The binder, a nanobody, covers a patch of the outer membrane protein assembly factor BamE from Nitrobacteraceae where two helical stretches, far apart in sequence, lie together with their adjoining loops. All structures and effects on binding described here are computed, so treat them as a model's presumably sensible estimates and not as measurements.

Target sequence: MRVLGVVALAAALCGCAFQRAQVAQDARAQMVGMSKEQVLACMGPPANKAAEGQTEVWSYNSGDGTVVASGSASYGSFSGRSSQRFCHINVVMSGGGVAAVNYQGPTGGLITAGEQCAYAVDPCVKKQ

Starting binder: DVQLVESGGGLVQPGGSLRLSCAASGRTSDIPSMGWFRQAPGKEREFIGAIRLSNGYTYYALSEKGRFTISRDNSKNTLYLQMNSLRPEDTAVYYCAAIDLYGDFPNGELYWGQGTLVTVSS

A model of the two together, with the target as the first chain:
Amino acid sequence: MRVLGVVALAAALCGCAFQRAQVAQDARAQMVGMSKEQVLACMGPPANKAAEGQTEVWSYNSGDGTVVASGSASYGSFSGRSSQRFCHINVVMSGGGVAAVNYQGPTGGLITAGEQCAYAVDPCVKKQ
Amino acid sequence: DVQLVESGGGLVQPGGSLRLSCAASGRTSDIPSMGWFRQAPGKEREFIGAIRLSNGYTYYALSEKGRFTISRDNSKNTLYLQMNSLRPEDTAVYYCAAIDLYGDFPNGELYWGQGTLVTVSS
Repeated sequence: MRVLGVVALAAALCGCAFQRAQVAQDARAQMVGMSKEQVLACMGPPANKAAEGQTEVWSYNSGDGTVVASGSASYGSFSGRSSQRFCHINVVMSGGGVAAVNYQGPTGGLITAGEQCAYAVDPCVKKQ
Repeated sequence: DVQLVESGGGLVQPGGSLRLSCAASGRTSDIPSMGWFRQAPGKEREFIGAIRLSNGYTYYALSEKGRFTISRDNSKNTLYLQMNSLRPEDTAVYYCAAIDLYGDFPNGELYWGQGTLVTVSS
């Protein structure tokens, strides 16, 4: 009869990841047009830079070290695996301004895709 | 509007230390990050480091690692730059900067203080 506590905790955890996914999605729109100095101020220096012509790509790694375990069992055997969630972020710059923000990797679950990216981009995103 | 005021610059001998301060005032509710830049005469402005105000996480870009430390006070309205083992090459105007996400477009503004001069000379 005391299952309300478990359900409330699970909903709260899903809500936080859902909000992080929203932040990550908002960053893809809101960061367009930022200068290199603005990106340095809110995200810090990139892990890697690449340049070709007018285009620069600044790469960042983001995440909280979340490990998602999965497994299957059939006919008396068990097969398990685990994977770490993370986000690889490419900030694409053209002419010295951000043209796009792209995310790669296992960034979240089905309804929380991108949530691992929020840890890096959150300081660049206007909150409601 | 955000105002940033740096202080603590001055003349110091090589090997000395200085602590720069940056006081933020005005509308500070939408400032997720603050940082330090410097500009030596005839050079481009150089990023030193920044701090994320929500959790105190710091980023540093200087090749002279370990000499400079960014911190803030408990009020979150003052940013510090502790500079140790200073060298003549550290002579520059030091600027406090704050990213402010209040504006309409582009998303966010970068506010600058007036700068404080640090001279490292024997």

Residues are numbered sequentially along each chain, not by an antibody scheme. The binder's framework meets one target helix: F37 and W112 rest against target E37, R45 forms a salt bridge with it, and F47 covers target L40. The binding loops CDR1, CDR2 and CDR3 reach the rest of that stretch, through target G44, and a second region between target Y119 and K126. The starting design is the first running best.

## Variant 1: position 101

The change is L to P at position 101, in CDR3, where leucine lies against target C124, V125 and K126. The variant ranks far worse than the start and cannot be placed reliably on the target. Proline shortens the side chain's reach and constrains the backbone, and either effect could spoil the fit.

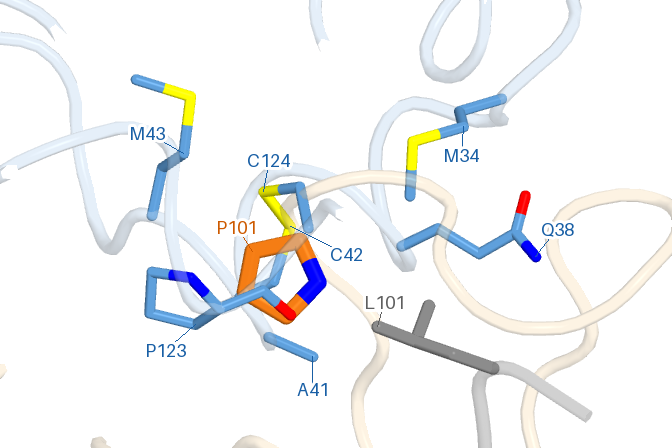
L to P at position 101, overlaid on the earlier pose, with the old side chain gray, the new one orange and target residues, including P123 and C124, blue. The close-ups each come from a single predicted structure, whose polar contacts are dashed; the text counts only contacts that most of the models share.

## Variant 2: position 101

L to Y at position 101 puts an aromatic ring in place of the same leucine beside target C124 through K126. This also ranks far worse, with no dependable binding geometry. The site probably suits leucine's size and shape, which a long, flat tyrosine cannot reproduce.

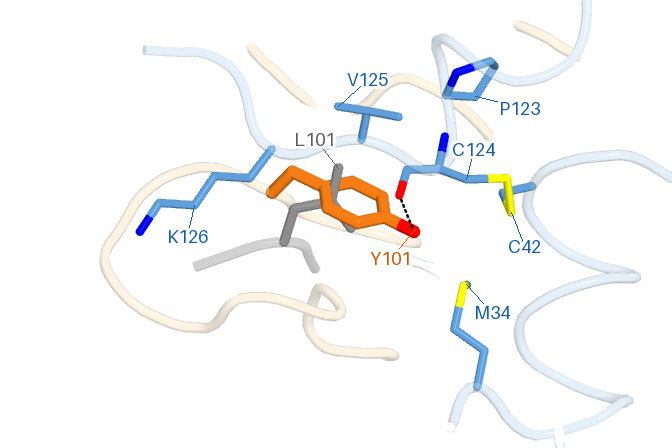
L to Y at position 101, with target C124, V125 and K126.

## Variant 3: position 110

Near the end of CDR3, L to Y at position 110 replaces a leucine resting on target E37 and Q38. The result is a far worse ranking and an uncertain placement. Even polar residues such as these have nonpolar stems, and leucine may nestle against them in a way the ring cannot.

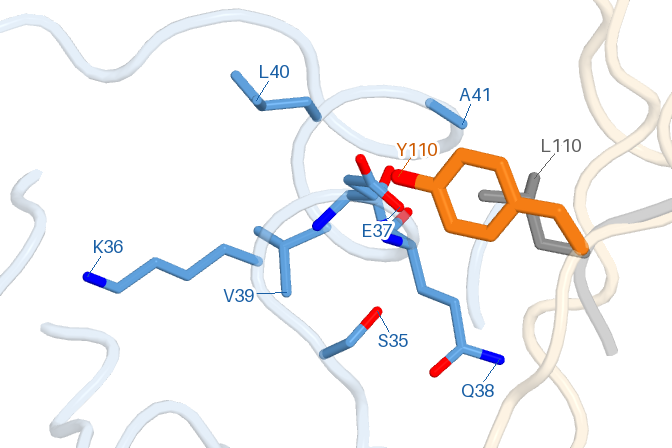
L to Y at position 110, overlaid on the earlier pose near target E37 and Q38.

## Variant 4: position 107

N to Q at position 107 lengthens a CDR3 side chain that only grazes target Q30 and M34. It ranks far worse, and no clear complex emerges. Such faint contacts do not explain the loss, though the extra carbon may leave the amide awkwardly placed.

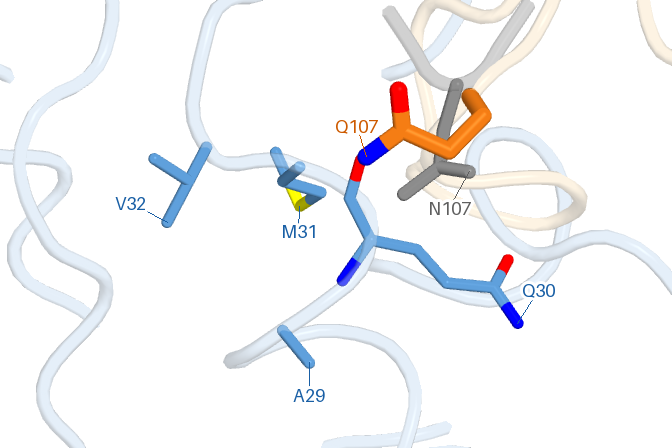
N to Q at position 107, overlaid on the earlier pose near target A29 through V32.

## Variant 5: position 32

In CDR1, P to Y at position 32 replaces a proline that sits against target P123. The variant ranks far worse, its position on the target unresolved. Proline likely supplies both a compact nonpolar contact and a stiff loop, and tyrosine may preserve neither.

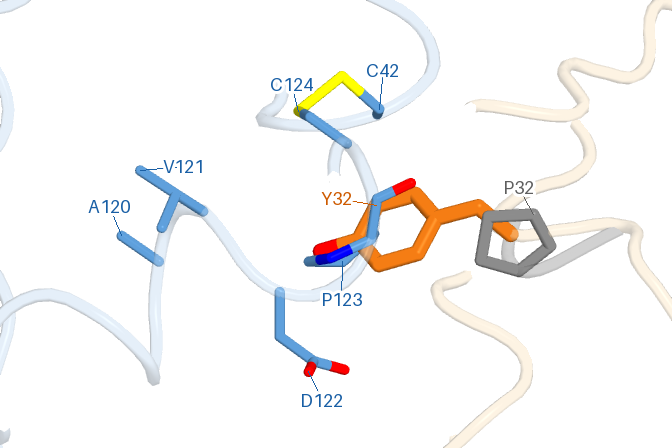
P to Y at position 32, overlaid on the earlier pose near target A120 through C124.

## Variant 6: position 52

R to D at position 52 reverses a charge in CDR2, where arginine hydrogen-bonds to the backbone of target Y119 and leans on P123. The ranking is far worse, and the model offers no trustworthy arrangement. Aspartate is short and cannot normally donate a side-chain hydrogen bond to a backbone carbonyl, so both interactions are probably lost.

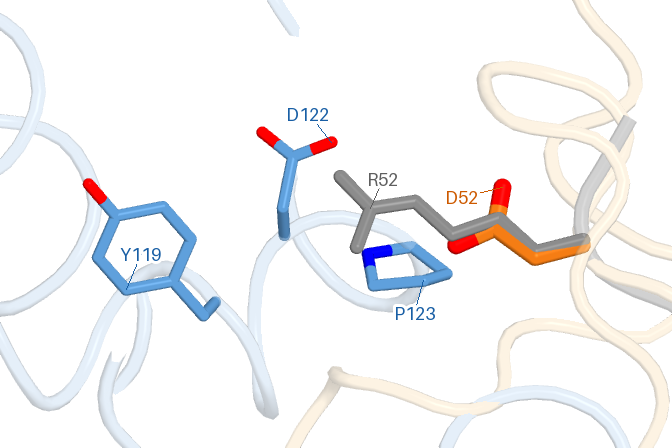
R to D at position 52, overlaid on the earlier pose near target Y119, D122 and P123.

## Variant 7: position 103

G to R at position 103 adds a long, charged side chain where CDR3 just brushes target K126. This variant ranks better and becomes the running best, so R103 is carried forward. The arginine makes no consistent contact with the target, leaving the gain unexplained by contacts. Replacing glycine may limit the loop's flexibility.

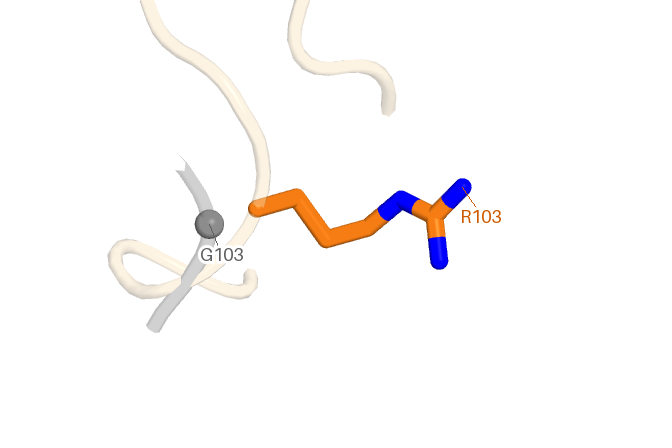
G to R at position 103, with no target residue near enough to be drawn.

## Variant 8: position 59

Y to W at position 59 enlarges a CDR2 ring that lies across target M43, G44 and P45. Against the new running best it ranks far worse, with no reliable placement. Aromatic character alone seems insufficient: the turn after the target helix may need tyrosine's particular outline or its hydroxyl.

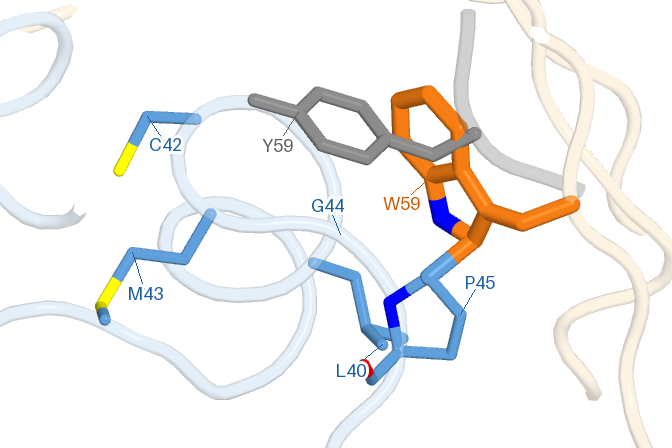
Y to W at position 59, with target M43, G44 and P45.

## Variant 9: position 110

L to Y at position 110 returns, now alongside R103, in a design where the leucine touches target E37, Q38 and A41. Again it ranks far worse and the binding geometry is unsettled. Whatever R103 contributes, it apparently cannot offset a poor fit against this helix.

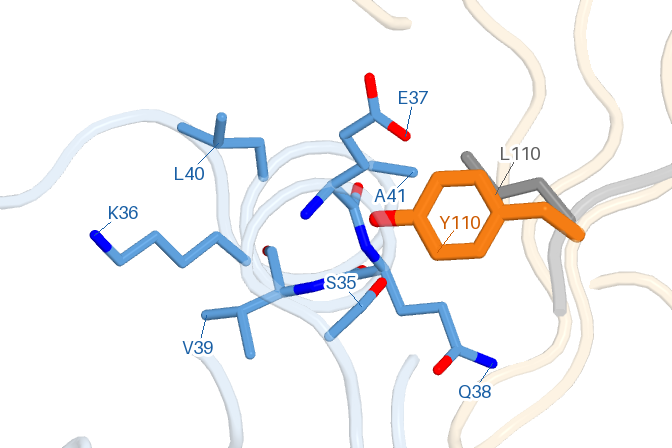
L to Y at position 110, overlaid on the earlier pose near target E37, Q38 and A41.

## Variant 10: position 50

A to V at position 50 adds two methyl groups to a CDR2 residue touching target A41. The variant ranks far worse, and the model cannot seat it with any certainty. Facing alanines let two surfaces approach closely, so valine probably props them apart.

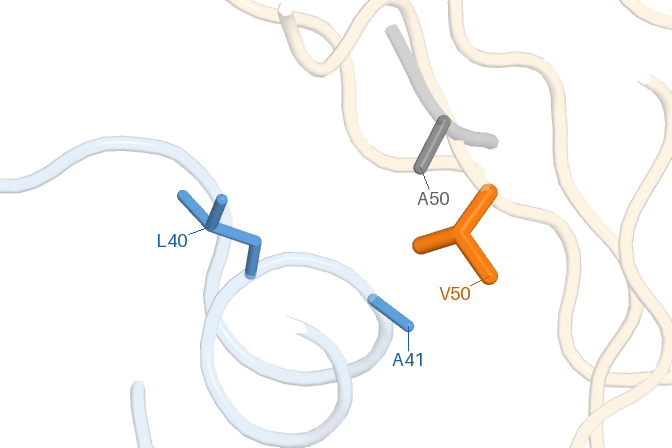
A to V at position 50, with target L40 and A41.

## Variant 11: position 110

L to I at position 110 keeps the size and nonpolar character of the residue against target E37, Q38 and A41. It ranks far worse and yields no well-defined complex. Isoleucine branches nearer the backbone, which suggests that shape matters here beyond mere greasiness.

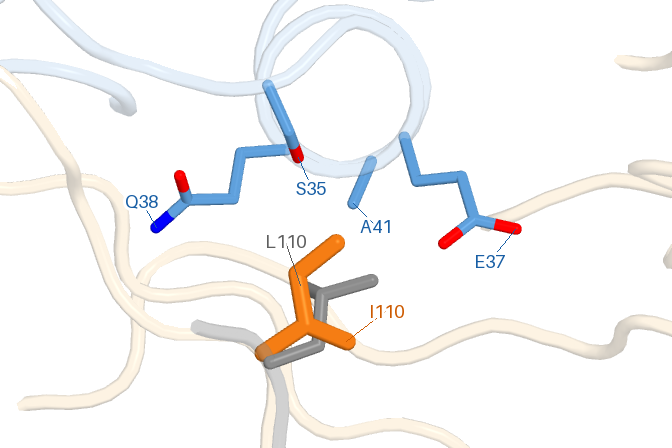
L to I at position 110, overlaid on the earlier pose near target E37, Q38 and A41.

## Variant 12: position 105

F to T at position 105 puts a small polar residue in place of a CDR3 ring that only skims target Q30, M34 and C124. The ranking is better, and T105 joins R103 in the running best. Threonine has no lasting target contact itself, but binder L101 gains a backbone hydrogen bond to target K126, and binder N107 now meets target G33. Removing a bulky, little-used ring may let its neighbours settle closer.

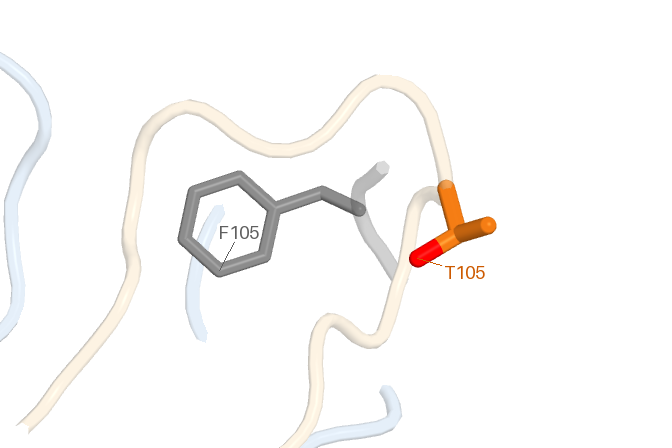
F to T at position 105, with the old binder overlaid on the new pose and no target residue near enough to be drawn.

## Variant 13: position 99

I to L at position 99 moves the branch point of a CDR3 side chain lying on target Q38, A41 and C42. This ranks better, and L99 is kept in the running best. Leucine touches Q38 and C42 but no longer A41, and the backbone hydrogen bond from binder L101 to target K126 disappears. The contacts do not account for the gain, though leucine may fit with less strain.

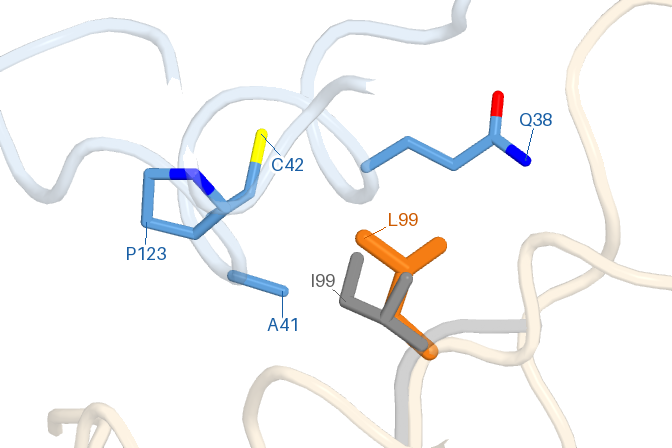
I to L at position 99, with target Q38, A41 and C42.

## Variant 14: position 107

The change is N to G at position 107. By now this asparagine hydrogen-bonds to the backbone of target Q30 and V32, rests against G33 and M34, and bonds to Q38 through its own backbone. The variant ranks about the same, and the running best keeps N107. Glycine retains only glancing contacts with target Q30, V32, M34 and Q38. Perhaps the asparagine's bonds barely repay the cost of shedding water, and the position tolerates a smaller residue more readily than the longer glutamine.

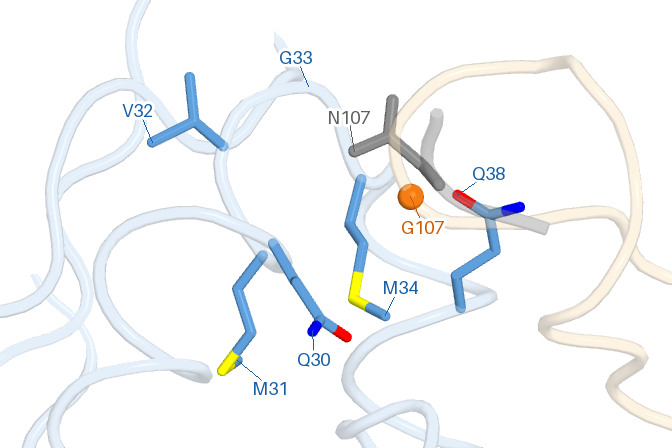
N to G at position 107, with target Q30 through M34 and Q38.

## Variant 15: position 59

Y to R at position 59 replaces a tyrosine that covers target M43 through P45 and now also hydrogen-bonds to the backbone of C42. A far worse ranking follows. The binder shifts, and the arginine lies against target F18 and A21 while hydrogen-bonding to Q25 and the backbone of I111. Binder L101 loses its contact with target K126, and binder G108 its backbone bond to target Q38. Like tryptophan, arginine seems unable to replace tyrosine as an anchor at the original site.

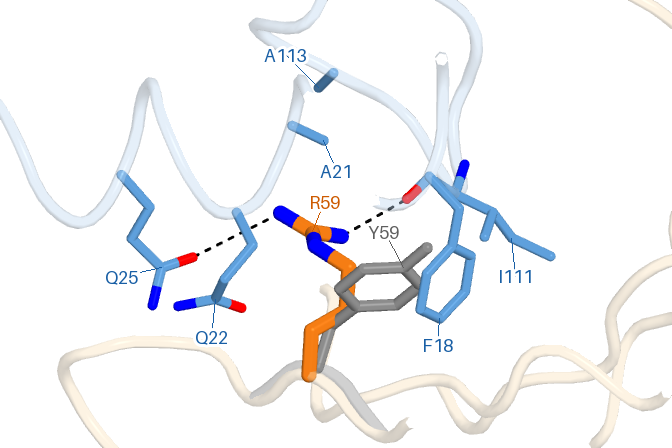
Y to R at position 59, with the old binder overlaid on the new pose near target F18, A21, Q25 and I111.

## Variant 16: position 110

L to S at position 110 puts a small hydroxyl side chain where leucine meets target E37 and Q38. The variant ranks far worse, with no credible docking. Serine probably leaves a gap. Taken with tyrosine and isoleucine, it points to a site closely matched to leucine.

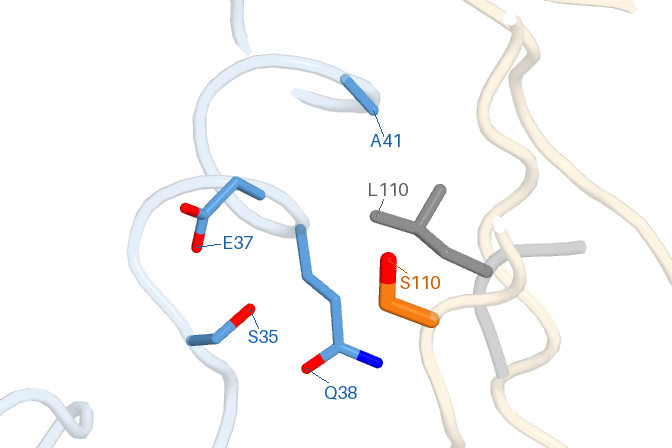
L to S at position 110, with target E37, Q38 and A41.

## Variant 17: position 33

S to G at position 33 removes a CDR1 side chain that hydrogen-bonds to the backbone of target A41. This ranks far worse and leaves the binder's placement in doubt. Carbonyls near the end of a helix often lack partners, and serine may satisfy one here. Glycine has no hydroxyl to offer and may also loosen the loop.

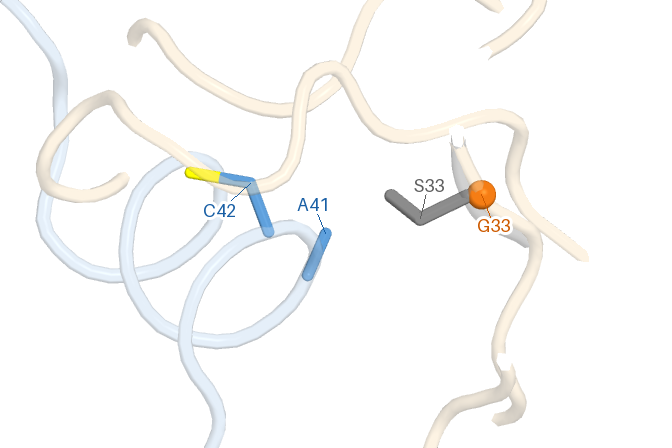
S to G at position 33, overlaid on the earlier pose near target A41 and C42.

## Variant 18: position 101

L to E at position 101 brings a negative charge to the leucine's place against target C124, V125 and K126. It ranks far worse, and no convincing complex is predicted. Although pairing with K126 is conceivable, the cost of pressing a carboxylate onto a largely nonpolar patch probably dominates.

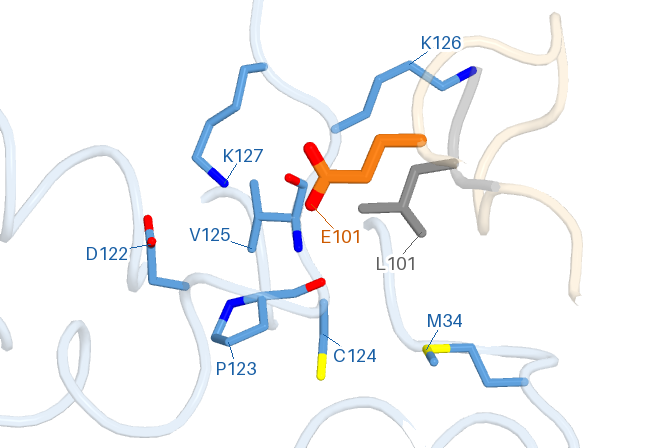
L to E at position 101, with target M34 and D122 through K127.

## The overall best

The best design is variant 13, which combines G to R at position 103, F to T at position 105 and I to L at position 99. It ranks far better than the start, and its interface is predicted with confidence.

Final binder: DVQLVESGGGLVQPGGSLRLSCAASGRTSDIPSMGWFRQAPGKEREFIGAIRLSNGYTYYALSEKGRFTISRDNSKNTLYLQMNSLRPEDTAVYYCAALDLYRDTPNGELYWGQGTLVTVSS

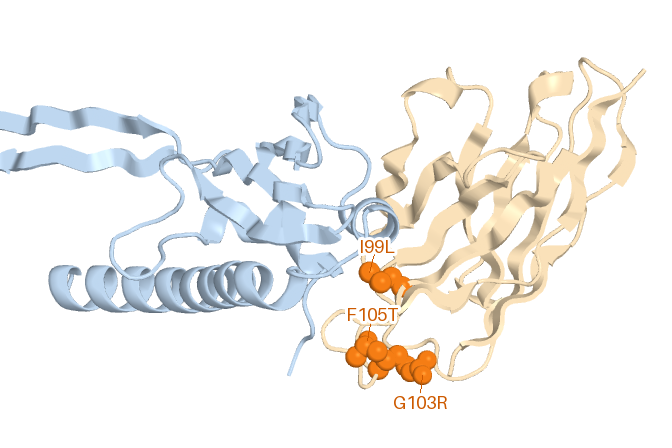
The whole final complex, with the target pale blue, the binder pale orange and the side chains that differ from the start as orange spheres.

The predictions favor a close fit along target E37 through P45. On the binder, that means leucines at 99 and 110, a small alanine at 50, a hydrogen-bonding serine at 33 and tyrosine at 59. Binder F37, R45, F47, G108 and W112 also meet this stretch, though no variant tests them.

Across target Y119 through K127, the predictions favor a compact proline at binder position 32, a hydrogen-donating arginine at 52 and a nonpolar leucine at 101. Binder Y102, also untested, adds contacts to target K126 and K127. At the edge of the interface, polar arginine at 103 and threonine at 105 are preferred without steadily touching the target, and 107 accepts asparagine or glycine.

For predicted binding, avoid added bulk at binder positions 32, 50, 59 and 107, acidic residues at 52 and 101, and loss of the hydroxyl at 33. Be wary of replacing Y59, L101 or L110 at all, since every substitute tried there ranks far worse.